Side-chain changes in a minibinder against HigB

A leucine on a helix of HigB, an mRNA interferase from Escherichia coli O6:H1, lay between two helices of an 86-residue minibinder, with polar and charged target residues nearby. All structures and effects on binding described here were computed by a prediction model, so they are plausible estimates and not measurements.

Target sequence: MHIISKAPFEECARKYPNDALALHSLYRVIKETDFSTPEEMRTAFPNLDNFKYRNKWYVLDVGGNNLRVIAYINFVNKRFFVKHITNHAEYDKLTRYYRENKE

Starting binder: MSLAERALEELLRELKVAARIAGSSLADIEEAYERFYRAAGSFRAMRREYRELMRKFRGSSQMKMVILQFYIVGKAGLKREIARRQ

The predicted pose of the binder on its target:
Amino acid sequence: MHIISKAPFEECARKYPNDALALHSLYRVIKETDFSTPEEMRTAFPNLDNFKYRNKWYVLDVGGNNLRVIAYINFVNKRFFVKHITNHAEYDKLTRYYRENKE
Amino acid sequence: MSLAERALEELLRELKVAARIAGSSLADIEEAYERFYRAAGSFRAMRREYRELMRKFRGSSQMKMVILQFYIVGKAGLKREIARRQ
């Protein structure tokens, strides 16, 4: 898929060096694969989950569940828009924000 | 060297850089690489290596993602190699 953009992955790998391999791995698999459906993507990423408060937003676990990627994914045009890459504490705050600020 | 073998080798170099930063085991990554490299001529052989490695490393989320990358890259490389020969 076309990833918009690589920079958040690089920034996060610097902030969390122990997760650098996991972040690189996630980025590469998504870059090299054109997933046509969420079901197909779950074959590669069994923990792919819907982000409850935004349509077509998804959550992916990174590196033993230390980090989470929140993305808007268009399976028709094969585009992956990174919204957030966060630890658990930041993820919980973002979840509360989006719950209170529904589209 | 086939297009599949070249793609696997390139991925190995990238993964080694990330693994050194993370302090992750290079030996496990190299084992996965070598198994896919030897299987690079056959989709069936690569699928067998994928399944076996996924079982071996079922306790490591990080290694599961490494194995998946070699599998995806190896298959894409073999597909391109077959297309090139036609």
């Amino acid at each position: 898929m076309h990833i918009i953009s690589k920079a958040p992955f690089e920034e996060c790998a610097r902030k969390y060096p122990n997760d650098a391999l996991a972040l690189h791995s996630l980025y590469r698999v998504i870059k090299e694969t054109d997933f046509s459906t969420p079901e197909e993507m779950r074959t590669a990423f069994p923990n792919l989950d819907n982000f409850k408060y935004r349509n077509k937003w998804y959550v992916l676990d990174v590196g033993g569940n230390n980090l989470r990627v929140i993305a808007y994914i268009n399976f028709v045009n094969k585009r992956f828009f990174v919204k957030h890459i966060t630890n658990h504490a930041e993820y919980d705050k973002l979840t509360r924000y989006y719950r209170e600020n529904k589209e | 060297m086939s297009l599949a073998e070249r793609a696997l080798e390139e991925l190995l170099r990238e993964l080694k850089v990330a693994a050194r930063i993370a302090g992750s085991s290079l030996a496990d990554i190299e084992e996965a690489y070598e198994r896919f490299y030897r299987a690079a001529g056959s989709f069936r052989a690569m699928r067998r290596e994928y399944r076996e490695l996924m079982r071996k490393f079922r306790g490591s989320s990080q290694m599961k993602m490494v194995i998946l990358q070699f599998y995806i890259v190896g298959k894409a490389g073999l597909k391109r190699e077959i297309a090139r020969r036609q």

Each mutant was made from the best design so far and compared with it.

1. S24V replaced a binder loop serine that only grazed target L21. The mutation was expected to reduce affinity greatly, and the binder could no longer be placed reliably. The loop may have needed a small or polar residue, since so faint a contact hardly explained the loss.

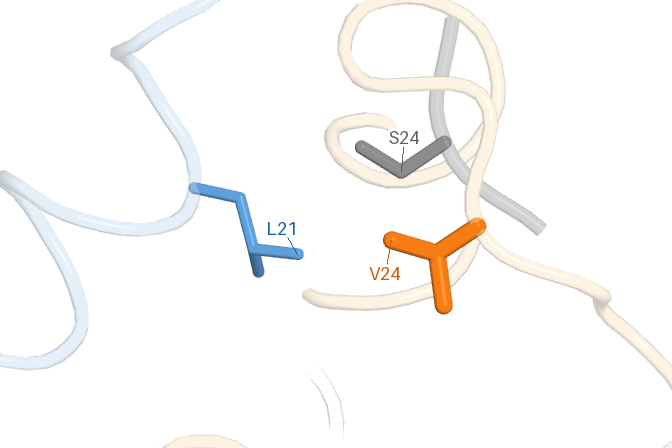
Binder mutation S24V near target L21, with the old side chain in gray, the new one in orange and the target in blue. The close-ups each come from a single predicted structure, whose polar contacts are dashed; only those that persist from model to model count as bonds in the text.

2. Q62L and V66W changed two residues on the binder's fourth helix, both resting against target L21. A large drop in affinity was predicted, with no dependable binding arrangement. Lost polarity or added bulk could have been responsible, but the pair did not separate them.

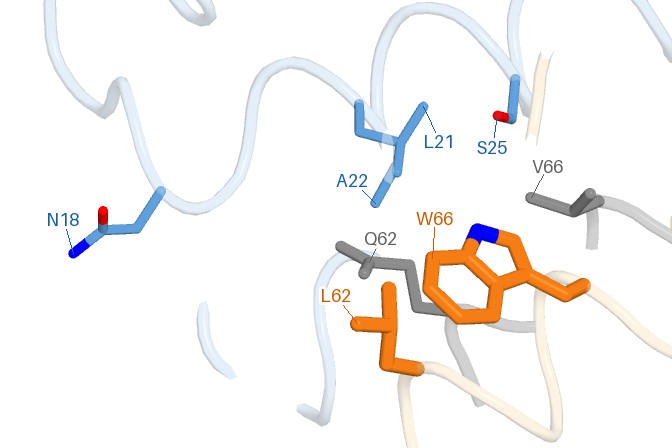
Binder mutations Q62L and V66W with target N18, L21, A22 and S25.

3. V66A trimmed the binder valine that touched target L21. This was expected to reduce affinity sharply. The model found no convincing complex, perhaps because the starting interface could not spare any nonpolar contact.

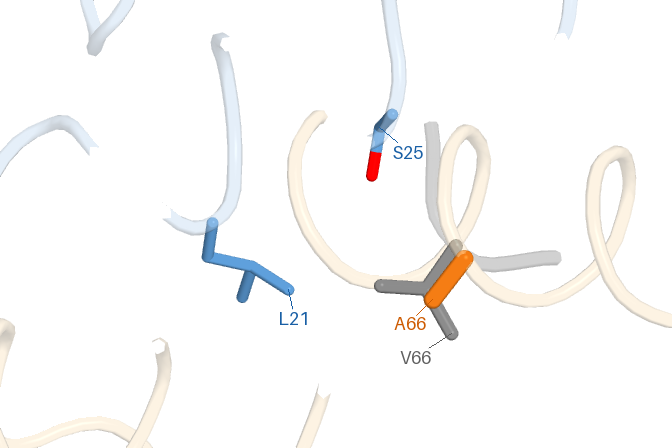
Binder mutation V66A beside target L21 and S25.

4. V66Y exchanged the same valine, next to target L21, for an aromatic residue. Predicted affinity fell steeply, and the binder's position became uncertain. Like the earlier tryptophan, tyrosine may have been too large for the space.

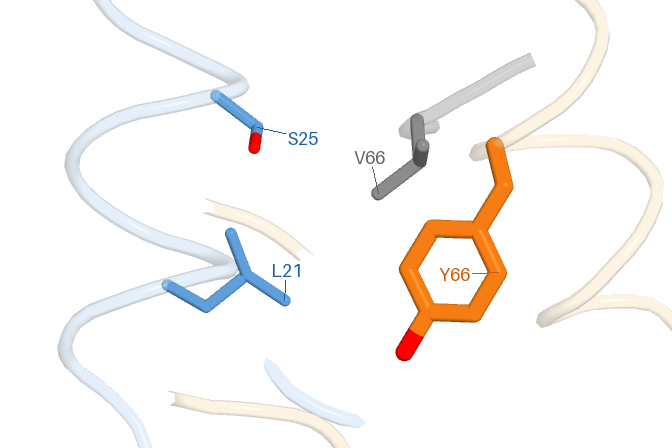
Binder mutation V66Y beside target L21 and S25.

5. A76K put a lysine on the binder's fourth helix, where alanine had made no lasting target contact. It was expected to enhance affinity greatly and was carried forward. The lysine formed a salt bridge with target E32 and a hydrogen bond to its backbone. Elsewhere, binder Q62 gained hydrogen bonds to target S25 and the backbone of target A22, while binder V66 lost contact with target L21. The long, positive side chain probably anchored this end of the helix to a negative charge beyond alanine's reach.

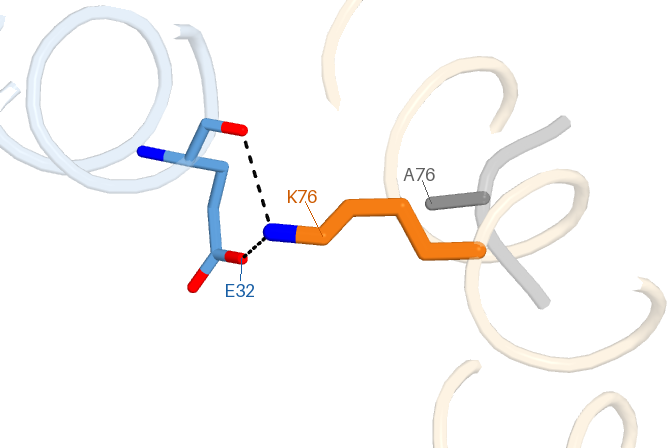
Binder mutation A76K with target E32.

6. E14L removed a glutamate on the binder's first helix that lay against target H24 and formed a salt bridge with target R28. The expected result was much lower affinity, and no reliable complex emerged. Leucine cannot pair with arginine's charge, which likely accounted for the loss.

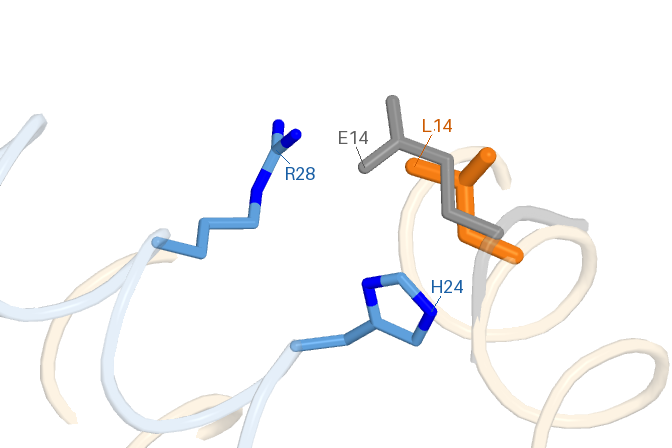
Binder mutation E14L with target H24 and R28.

7. S24V, at the loop serine that brushed target L21, was now made in the binder carrying K76. Again it was expected to reduce affinity severely, leaving the binding mode unresolved. The added salt bridge apparently could not offset the cost of valine in this loop.

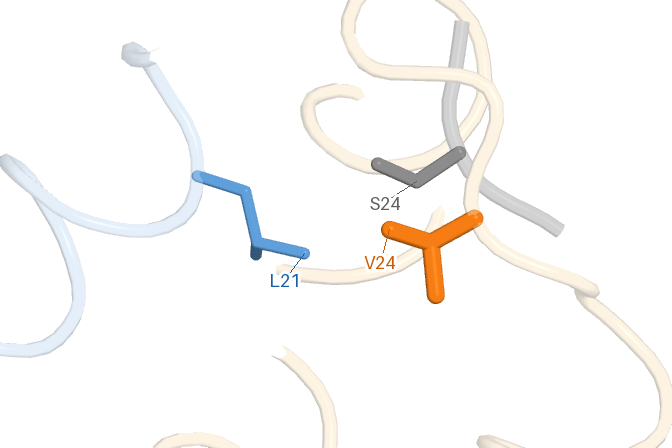
Binder mutation S24V next to target L21.

8. A18V and A22V enlarged two alanines on the binder's first helix. The former had touched target L21 and H24, the latter target N18. Together they were predicted to weaken binding greatly, and the model could not settle on a placement. Branched valines may have crowded the interface or destabilized the helix, though neither could be blamed alone.

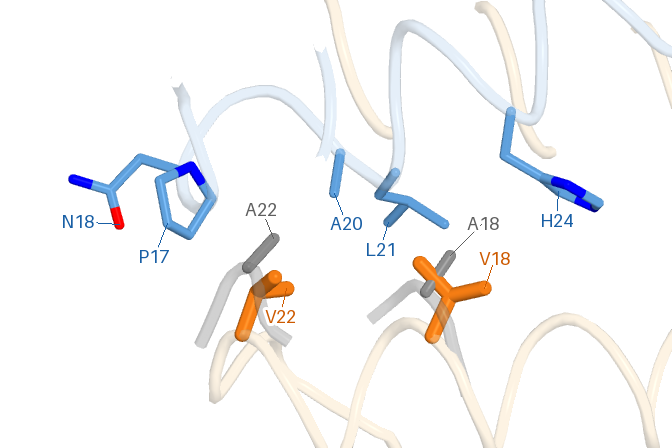
Binder mutations A18V and A22V with target P17, N18, A20, L21 and H24.

9. A18L changed only the binder alanine facing target L21 and H24. It was expected to reduce affinity. Leucine kept both neighbors and reached target A20, but despite some gains elsewhere, binder E14 no longer packed against target H24, nor binder I21 against target A20. Its bulky, forked end may have displaced these nearby side chains.

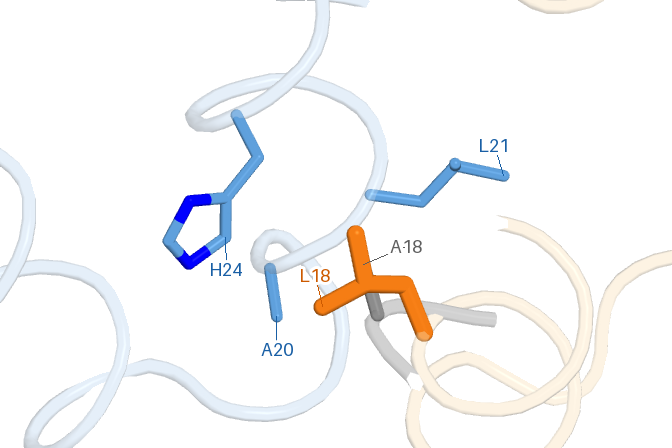
Binder mutation A18L with target A20, L21 and H24.

10. I72S put a small polar residue in place of a fourth-helix isoleucine, which in the best design so far leaned on target E32. Affinity was expected to suffer heavily, and no trustworthy arrangement remained. The isoleucine presumably supplied nonpolar packing one turn from binder K76 that serine could not.

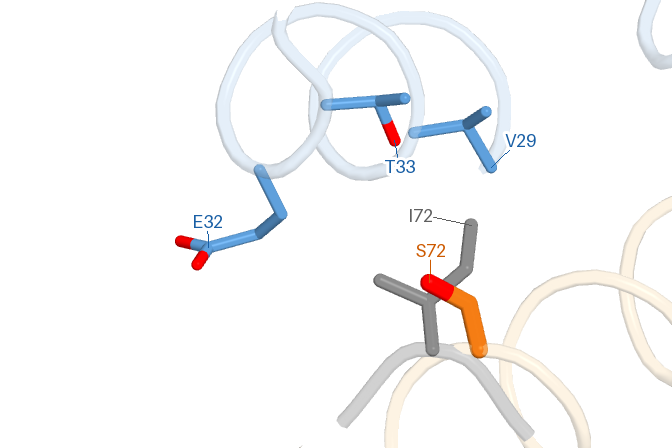
Binder mutation I72S with target V29, E32 and T33.

11. A18Q and Q69A came together. Binder A18 had touched target L21 and H24, while binder Q69 had hydrogen-bonded to target S25 and lain against S25, R28 and V29. The pair was expected to enhance affinity, and both were kept. Q18 contacted target A20, L21 and H24, and A69 retained only target S25. Binder L15 and I29 now reached target L21, and binder S61 bonded to the backbone of target G64, although a few other contacts were lost. The binder may have settled more closely around the target leucine, but neither mutation could be credited separately.

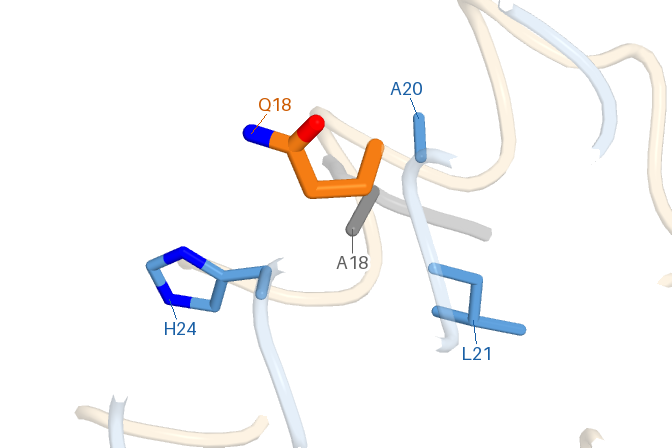
Binder mutation A18Q with target A20, L21 and H24.

12. V66A again shortened the valine against target L21, this time in a binder carrying Q18, A69 and K76. A slight gain in affinity was predicted, and the mutation was retained. Alanine still touched target L21. Binder I21 regained target A20, binder S61 met target G63, and binder Q62 hydrogen-bonded to target D19. The contrast with mutant 3 suggested that a smaller residue suited this position only once other contacts supported the interface.

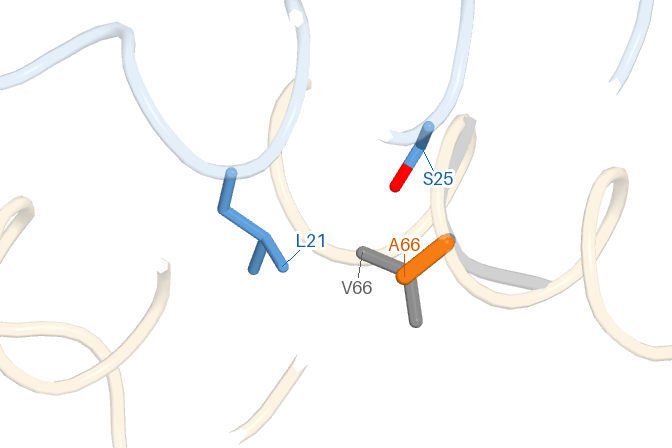
Binder mutation V66A near target L21 and S25.

13. L15T and Q62N shortened two binder residues. L15 had rested on target L21, while Q62 had hydrogen-bonded to target D19 and the backbone of target L21 and A22. Expected affinity was essentially unchanged, and the pair was not adopted. T15 only skimmed target L21, and N62 made faint contact with target N18, L21, A22 and G63. These thinner contacts did not explain the neutral result.

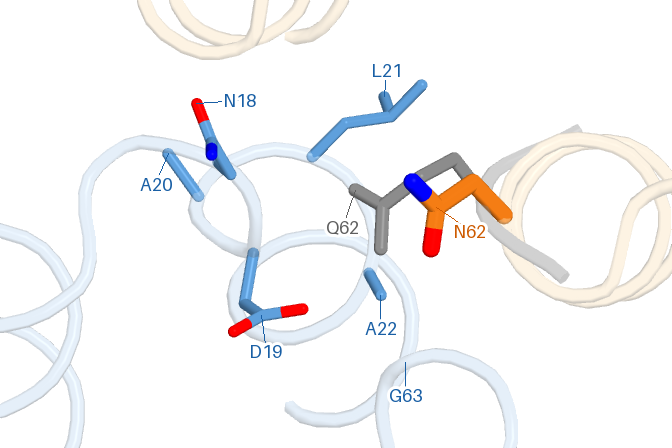
Binder mutation Q62N with target N18, D19, A20, L21, A22 and G63.

14. M65F replaced a fourth-helix methionine nestled among target A22, S25, L26 and F45. It was expected to leave affinity about the same, so methionine stayed. Phenylalanine kept target A22 and L26 and traded the others for target V62, while a few contacts elsewhere disappeared. This patch seemed to accept either large nonpolar side chain.

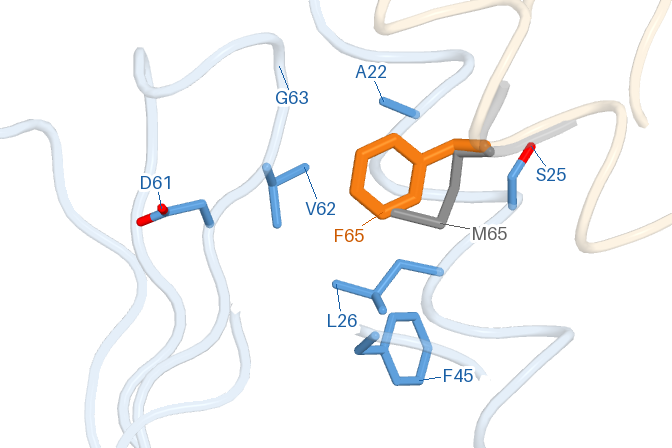
Binder mutation M65F with target A22, S25, L26, F45 and V62.

The best design overall was mutant 12, carrying A18Q, V66A, Q69A and A76K. Its interface was modelled with confidence, and its predicted affinity was far above that of the starting binder.

Final binder: MSLAERALEELLRELKVQARIAGSSLADIEEAYERFYRAAGSFRAMRREYRELMRKFRGSSQMKMAILAFYIVGKKGLKREIARRQ

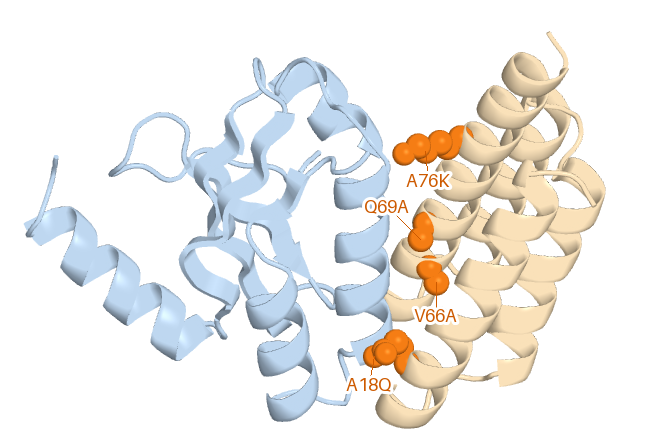
The final complex, with the target in pale blue, the binder in pale orange and side chains that differ from the start as orange spheres.

Against HigB, the predictions favored nonpolar packing flanked by complementary charges. The clearest preferences were a binder lysine at 76 for target E32, a glutamate at 14 for target R28, and a substantial nonpolar residue such as isoleucine at 72. Binder L15, Q18, I29, Q62 and A66 surrounded target L21, although shortening 15 and 62 together was tolerated. Binder position 65 accepted methionine or phenylalanine. Glutamine at 18 was favored together with alanine at 69, and alanine at 66 only in the binder that already had this pair and K76. The predictions argued against valine at binder position 24, aromatic residues at 66, leucine at 18, and paired valines at 18 and 22.